# Fitting an antibody to a calcium-binding-related protein of Paracoccus sphaerophysae

How does an antibody grip a surface where oily side chains lie among aspartates? Covering nonpolar atoms generally helps, but stripping water from a charge is costly unless a partner takes its place. That is the problem posed by our site, a patch of helix, strand and loop on the haemolysin-type calcium binding-related domain-containing protein of Paracoccus sphaerophysae.

The target, possibly one domain of that protein: MSGGYGRDQFIFDGGRDMIRDFDAAQCELIRINVDGFDSYDDVMAVATQQGDDAVFTLGQWKVLTLDNVKLSELSADHFFFA

The starting antibody Fv: VH: QVQLQESGPGLVAPSQSLSITCTVSGFSLSSKAINWVRQPPGKGLEWLGMIVTEDLIFYNSALKSRLSISKDNSKSQVFLKMNSLHTDDTARYYCARLRGFPLDYWGQGTTLTVSS VL: DIVLTQSPASLSASVGETVTITCRASGNVDIFLAWYQQKQGKSPQLLVYSASTLADGVPSRFSGSGSGTQYSLKINSLQPEDFGSYYCQHKESIELTFGGGTKLEIK

Folding the sequences together gives this model.
């Protein structure tokens, strides 16, 4: 049952949200449900490393923060687009 | 094949405004951020701003008061406007496509000369 | 704000030589470092991204390396077509930052 426990799917569709327990090494998944963001390249275009946190500004009122995550730990496999 | 092509006025007097159009092909403008970069003669590259969606635009903080970027996805066009031109704005202006963080395709650029 | 300092500002080398151009960041850029080649009169072209990944179609004589604040572009066995300027670039925030450039002249 490899990768079956400790792996989460998080959903982002707006607001100012923080994910405190995202674990890139466990291949956890973020579902992006924001108009105009249809690929990994779209989210990385607006990505900022703020200290230890990865911050994605998808709009004025659509800000996602991954607490204690380095942008270099992320890949296309961590994102799903709906 | 991905292609970007800039067109602009060439020569403009000081205090007037610049308008440059970037026309893209080979990809959907709605799927990629487009950046503007300029290069003064004999000098390095300066990022001006990028447009991600019609409503999500970012500017170089030092130039923000004079810049406006917009796009028309249906025409595959991105527009750069710069107001209150100085002779220091003389440069080659490029549009370029962002692939996450690097600029993977560049237009050939258009030269703007600001002179009386 | 990250500042990128390239060195040397210019260098001359002969065909067949190996050269190294450096890019020092004022803070950790965590491998988000790209390299561009600009031949005279032409637009920049992407050579390397993510510090060490070659862009499609770039000859294997180019290589990028580095981490943290120190990055290098190495060109093995210089060819006449390698003449031009080289720029490093960082994007870990919304703004893109370029190094000042290195002009490579071939003798």
């Amino acid at each position: 049952m490899s990768g079956g426990y400790g792996r989460d799917q998080f959903i982002f569709d707006g607001g100012r949200d923080m994910i405190r327990d995202f674990d890139a090494a466990q291949c956890e998944l973020i579902r992006i449900n924001v108009d105009g963001f249809d690929s990994y390249d779209d989210v990385m275009a607006v990505a900022t490393q703020q200290g230890d946190d990865a911050v994605f500004t998808l709009g004025q009122w659509k800000v996602l923060t991954l607490d204690n995550v380095k942008l270099s730990e992320l890949s296309a496999d961590h994102f799903f687009f709906a | 094949q991905v292609q970007l092509q800039e067109s602009g006025p060439g020569l403009v007097a000081p205090s007037q405004s610049l308008s440059i159009t970037c026309t893209v092909s080979g990809f959907s403008l709605s799927s990629k951020a487009i950046n503007w970069v300029r290069q003064p003669p004999g000098k390095g590259l300066e990022w001006l701003g990028m447009i991600v969606t019609e409503d999500l635009i970012f500017y170089n903080s030092a130039l923000k008061s004079r810049l406006s970027i917009s796009k028309d996805n249906s025409k595959s066009q991105v527009f750069l406007k710069m107001n209150s031109l100085h002779t220091d704005d003389t440069a080659r202006y490029y549009c370029a496509r962002l692939r996450g963080f690097p600029l993977d395709y560049w237009g050939q650029g258009t030269t703007l000369t600001v002179s009386s | 704000d990250i500042v990128l300092t390239q060195s040397p500002a210019s260098l001359s080398a002969s065909v067949g030589e190996t050269v190294t151009i450096t890019c020092r960041a004022s803070g950790n850029v965590d491998i988000f470092l790209a390299w561009y080649q600009q031949k005279q009169g032409k637009s920049p072209q992407l050579l390397v991204y993510s510090a060490s990944t070659l862009a499609d179609g770039v000859p294997s004589r180019f290589s990028g390396s580095g981490s943290g604040t120190q990055y290098s572009l190495k060109i093995n066995s210089l060819q006449p077509e390698d003449f031009g300027s080289y720029y490093c670039q960082h994007k870990e925030s919304i703004e893109l930052t370029f190094g000042g450039g290195t002009k490579l002249e071939i003798k």

Binder residues are marked HC for the heavy chain or LC for the light chain, and numbering is sequential along each chain. Every structure and binding effect here is computed, with nothing measured. Each variant is built on the best design so far, the baseline, and compared with it.

## 1. HC L56M, HC F58Y and LC D30E

Predicted gain, loss or no change from HC L56M, HC F58Y and LC D30E? A large loss. In the baseline's CDR-H2, HC L56 rests against target F37 and L58, and HC F58 against target V46. In CDR-L1, LC D30 hydrogen-bonds to target S72. The variant cannot be placed reliably on the target, and we cannot apportion blame among its substitutions.

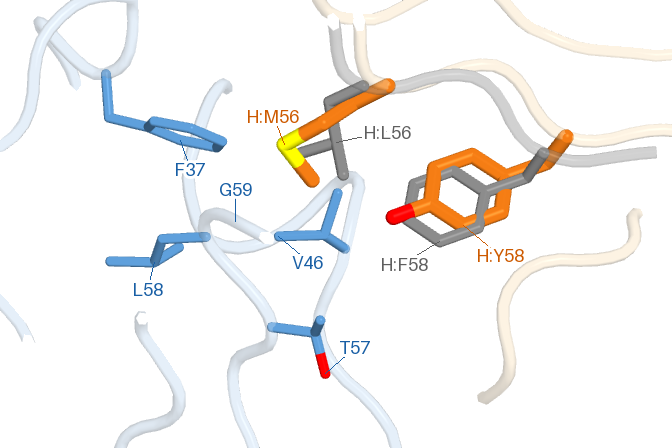
HC L56M and HC F58Y, with old side chains gray, new ones orange, and target residues including F37, V46 and L58 blue. Here and below, any dashes link polar atoms that lie close in one sampled model; some don't hold up in repeat predictions, and the text doesn't count them.

## 2. LC I31L

What is the expected affinity change for LC I31L? A steep decrease. LC I31, in CDR-L1, lies against target S72, whereas the leucine variant has no dependable binding geometry. Leucine merely moves the side chain's branch point, so shape probably matters here.

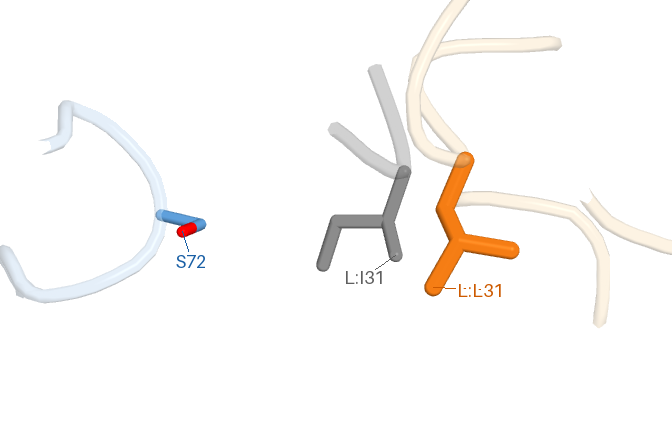
LC I31L beside target S72.

## 3. HC L56I

In your opinion, does HC L56I push predicted affinity up or down? Far down. The leucine touches target F37 and L58, and with isoleucine the complex becomes uncertain. Branching next to the backbone may spoil the fit of CDR-H2, even though the side chain remains nonpolar.

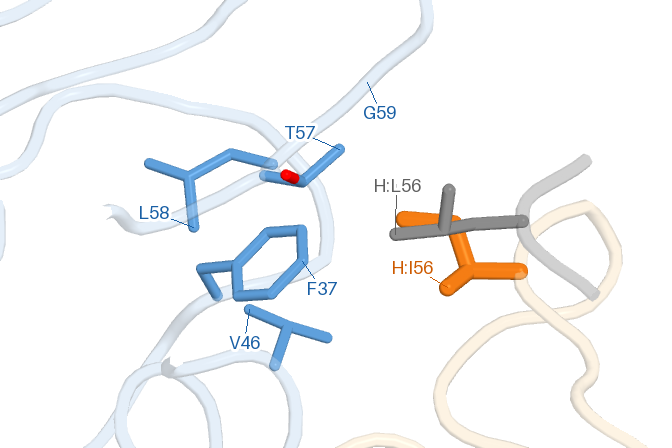
HC L56I with target F37, L58 and their neighbours.

## 4. HC M50V, HC G100I and LC S93V

Can you tell me how modelled binding shifts with HC M50V, HC G100I and LC S93V? Sharply downward. The original residues only graze the target: HC M50 (CDR-H2) at A45, HC G100 (CDR-H3) at D41, M44 and A45, and LC S93 (CDR-L3) at A47 and T48. Replacing glycine could crowd or stiffen its loop, but with three substitutions and no trustworthy complex, that is conjecture.

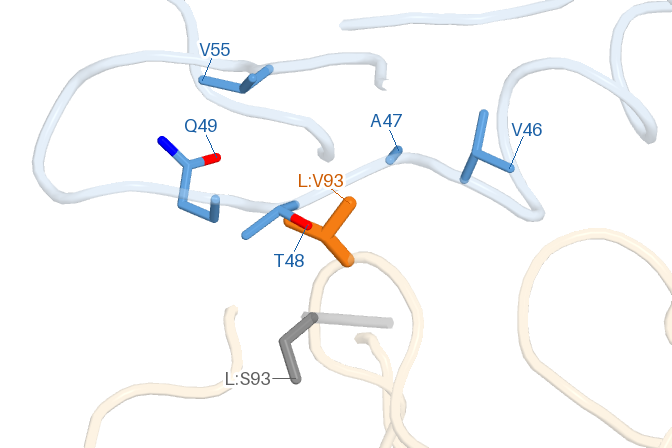
LC S93V, laid onto the earlier design's pose, near target A47, T48 and Q49.

## 5. HC S31K, HC A33M and HC L56I

If we make HC S31K, HC A33M and HC L56I, do you expect a stronger or weaker binder? Much weaker, by prediction. In CDR-H1, HC S31 brushes target S39 and D42, and HC A33 brushes target A45. The new contacts cannot be assigned. HC L56I is already damaging alone, so we learn little about its two companions.

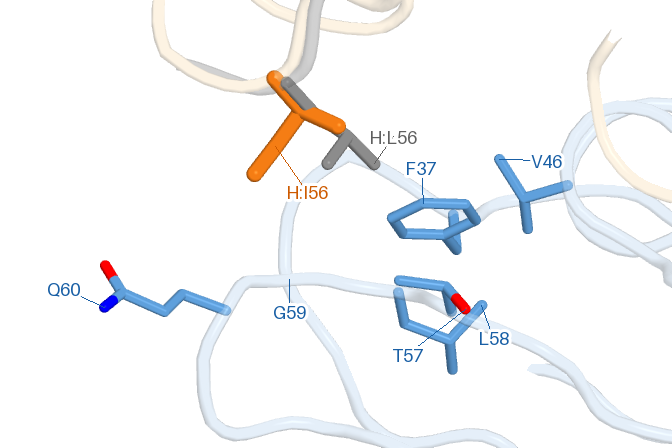
HC L56I, with the variant laid onto the earlier design's pose, near target F37 and L58.

## 6. LC F32L, LC S93F and LC I94Y

Gain, loss or no change from LC F32L, LC S93F and LC I94Y? A large predicted loss, with no credible docking. In the baseline, LC F32 of CDR-L1 covers target L71 and S72, while LC I94 of CDR-L3 meets target V46. Removing a ring from one loop might leave a gap, and adding two to the other might crowd it.

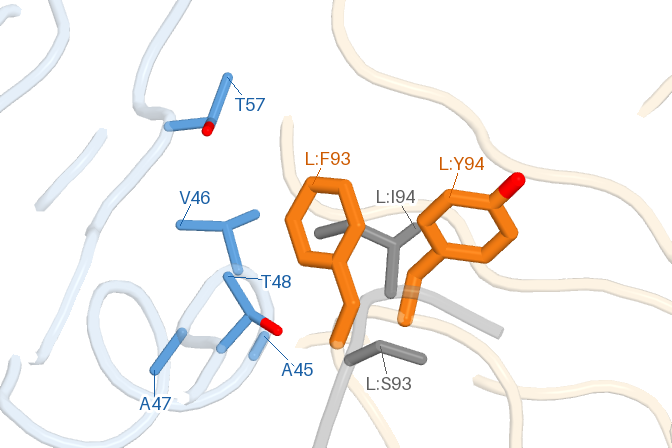
LC S93F and LC I94Y near target V46, A47 and T48.

## 7. HC R99H

What affinity change should we expect from HC R99H? A decrease. HC R99, in CDR-H3, only just reaches target D41. Histidine is shorter and mostly neutral, so it plausibly offers that acid less attraction, though the variant's placement is too doubtful to confirm this.

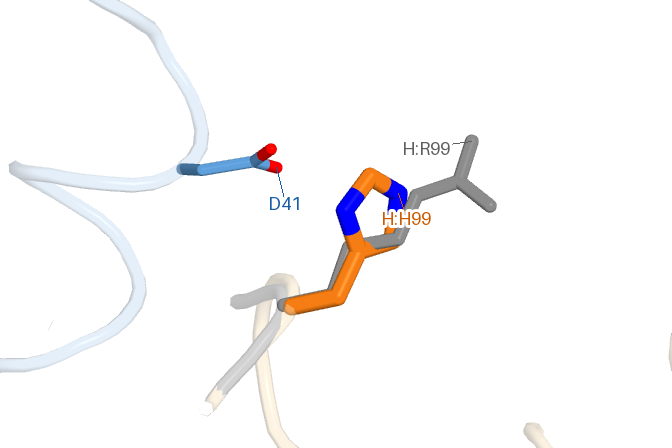
HC R99H with target D41.

## 8. LC E92N

Would you say LC E92N moves computed affinity up or down? Neither, it seems. LC E92, in CDR-L3, leans on target Q49, and their backbones share a hydrogen bond. Asparagine holds no persistent contact. Perhaps shedding a negative charge near an acidic target offsets that loss. We keep the baseline.

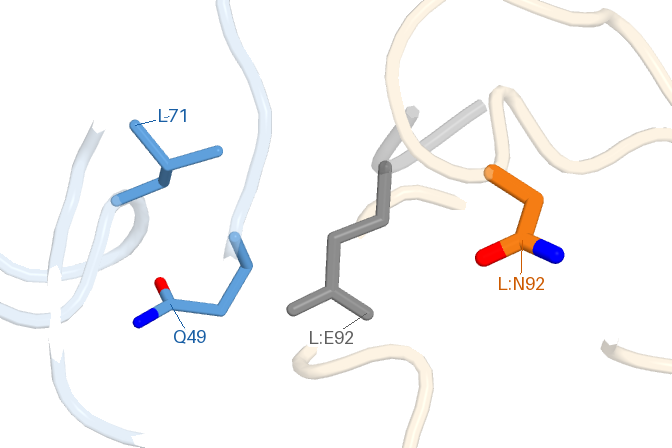
LC E92N with target Q49 and L71.

## 9. LC F32Y

How does predicted binding shift, if at all, with LC F32Y? It shifts downward. Tyrosine adds a hydroxyl to the ring that covers target L71 and S72, and the binding arrangement becomes unclear. A polar tip may be awkward to accommodate there.

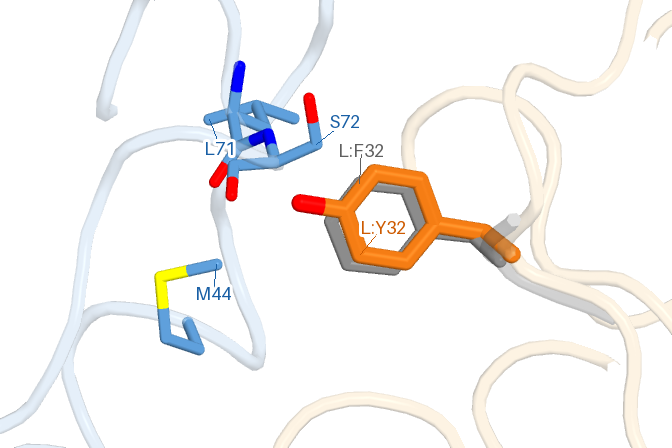
LC F32Y near target M44, L71 and S72.

## 10. LC D30L

With LC D30L, would you call the modelled binder stronger or weaker? Weaker. Leucine's side chain cannot reproduce the aspartate's hydrogen bond to target S72. That is a likely cause, although we have no reliable complex to inspect. The starting design is still our baseline.

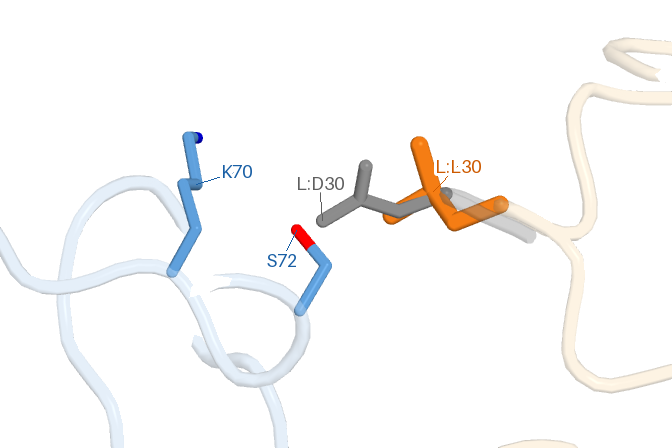
LC D30L with target K70 and S72.

## 11. HC F101T

Gain, loss or no change from HC F101T? A predicted gain. Neither residue at this CDR-H3 position keeps in touch with the target, so direct contacts do not explain the result. A smaller side chain might let the loop settle differently. HC F101T enters the baseline.

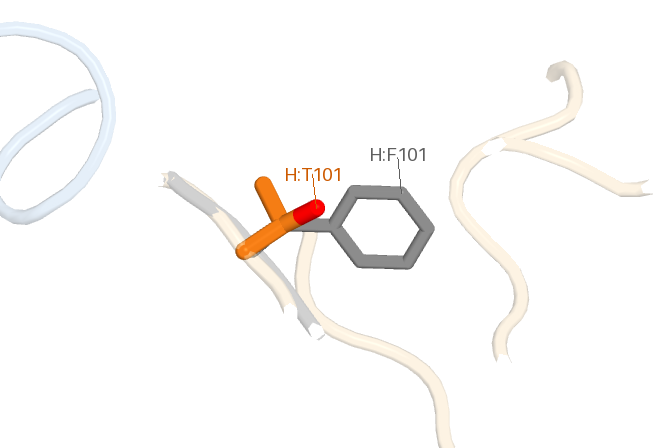
HC F101T, with no target residue close enough to draw.

## 12. LC I94L

What is the expected affinity change for LC I94L? A decrease. Leucine keeps the contact with target V46 and adds target T48. However, LC S93 loses its packing against T48, and LC E92 loses both its packing and its backbone hydrogen bond with target Q49. The new contact seems to come at the expense of the rest of CDR-L3, and isoleucine stays.

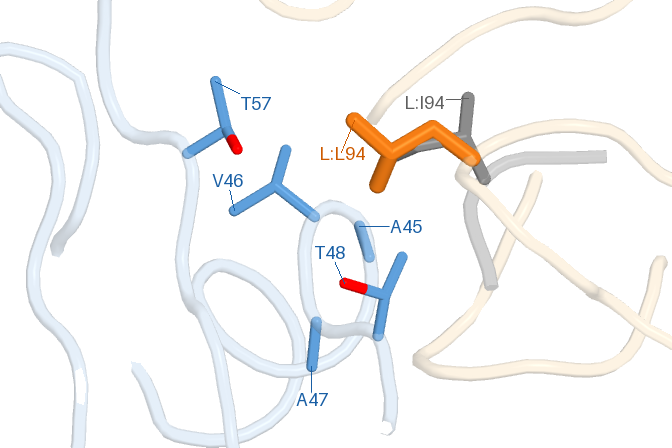
LC I94L near target V46 and T48.

## 13. LC E92L

What is your view: does LC E92L push predicted affinity up or down? Up. Like glutamate, leucine lies against target Q49 and makes the backbone hydrogen bond. Elsewhere, HC L56 recovers a contact with target F37 that the current baseline lacks. Asparagine also removes the charge but lets go of Q49, so the benefit may lie in dropping the acid while holding the loop in place. We carry LC E92L forward.

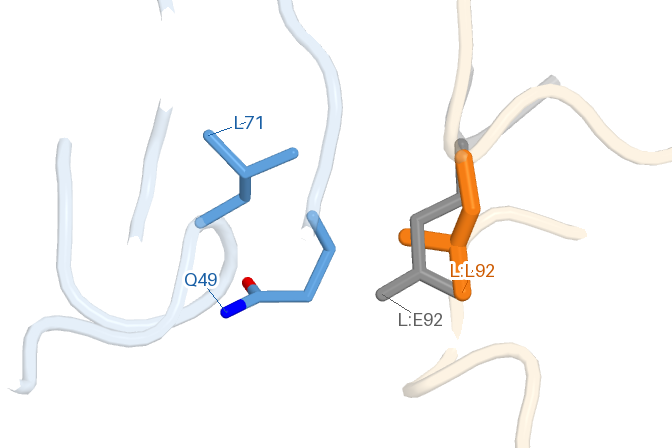
LC E92L with target Q49 and L71.

## 14. HC S31H, HC T53S and HC R99Y

Can you say how computed binding shifts with HC S31H, HC T53S and HC R99Y? Downward, so the baseline stands. HC H31 skims target D42 as serine does, while HC S53, in CDR-H2, gives up threonine's faint contact with target G36 and F37. HC R99 forms a salt bridge with target D41 in this baseline, which tyrosine replaces with packing and a hydrogen bond.

Elsewhere, HC K32 gains a salt bridge to target D42, and HC L56 leaves target F37. Losing arginine's charge may hurt, as HC R99H also suggests, but this variant does not isolate it.

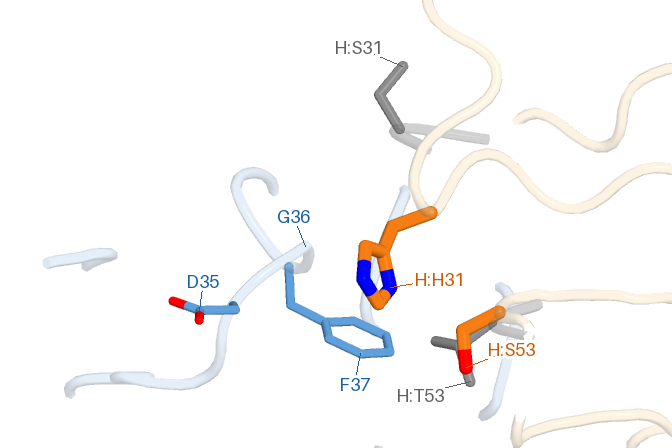
HC S31H and HC T53S, with the old binder laid onto the new pose, near target D35, G36 and F37.

## 15. HC A33F

If we make HC A33F, is the predicted binder stronger or weaker? Neither; it is comparable. Alanine has no lasting contact in this baseline, while phenylalanine reaches from CDR-H1 to target F37, D42 and A45. Yet HC V52, in CDR-H2, loses target V46, and the two effects may cancel. The baseline is unchanged.

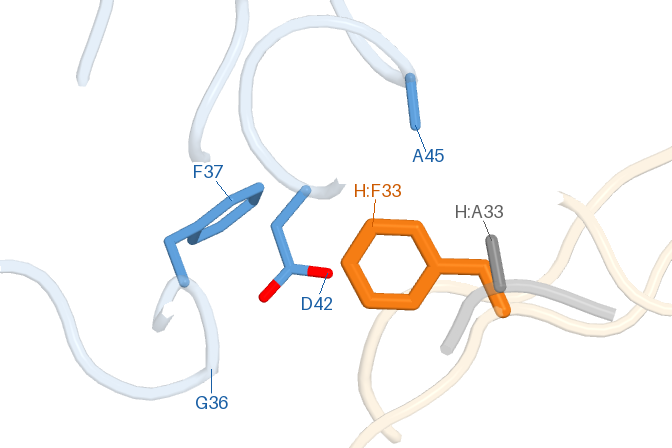
HC A33F near target F37, D42 and A45.

## 16. HC A33F, HC I57P and HC L98I

Gain, loss or no change from HC A33F, HC I57P and HC L98I? A predicted gain, and all three are kept. HC F33 again meets target F37, D42 and A45. This time HC V52 retains target V46, although HC L56 parts from target F37.

In CDR-H3, HC I98 sits against target A45 just as leucine does. Neither residue at HC position 57 steadily touches the target, but proline may brace CDR-H2. Since HC A33F alone makes little difference, one or both partners seem necessary, and we cannot say which.

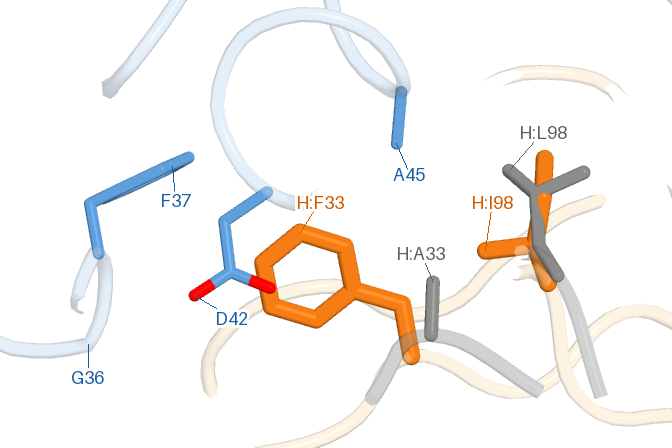
HC A33F and HC L98I near target F37, D42 and A45.

## What does this target want from a binder?

The best design overall carries HC A33F, HC I57P, HC L98I, HC F101T and LC E92L. It is predicted to bind far better than the start, through a confidently modelled interface.

Its sequence: VH: QVQLQESGPGLVAPSQSLSITCTVSGFSLSSKFINWVRQPPGKGLEWLGMIVTEDLPFYNSALKSRLSISKDNSKSQVFLKMNSLHTDDTARYYCARIRGTPLDYWGQGTTLTVSS VL: DIVLTQSPASLSASVGETVTITCRASGNVDIFLAWYQQKQGKSPQLLVYSASTLADGVPSRFSGSGSGTQYSLKINSLQPEDFGSYYCQHKLSIELTFGGGTKLEIK

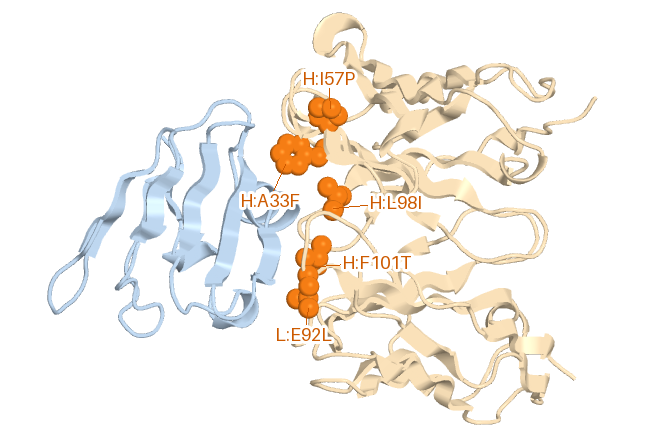
The whole final complex, with the target pale blue, the binder pale orange and side chains that differ from the start as orange spheres.

On the heavy chain, the predictions favor nonpolar cover for target F37, A45 and V46, supplied by HC F33, V52 and I98. HC L56 and F58 lie along target T57 to G59, and the positive HC R99 pairs with target D41. Away from direct contact, threonine is preferred to phenylalanine at HC position 101, while HC P57 is supported only together with HC F33 and I98.

On the light chain, they favor a hydrogen-bonding aspartate at position 30 for target S72, and a phenylalanine at 32 over target M44, L71 and S72. LC K91 bonds to the backbone of target A45, and the uncharged LC L92 to that of target Q49. The small LC S93 meets target T48, and the branched LC I94 meets target V46.

The predictions argue against swapping leucine and isoleucine at HC 56, LC 31 or LC 94, adding a hydroxyl to LC F32, or giving up the charged side chains of LC D30 and HC R99. They favor added packing only when the neighbouring interactions largely survive it.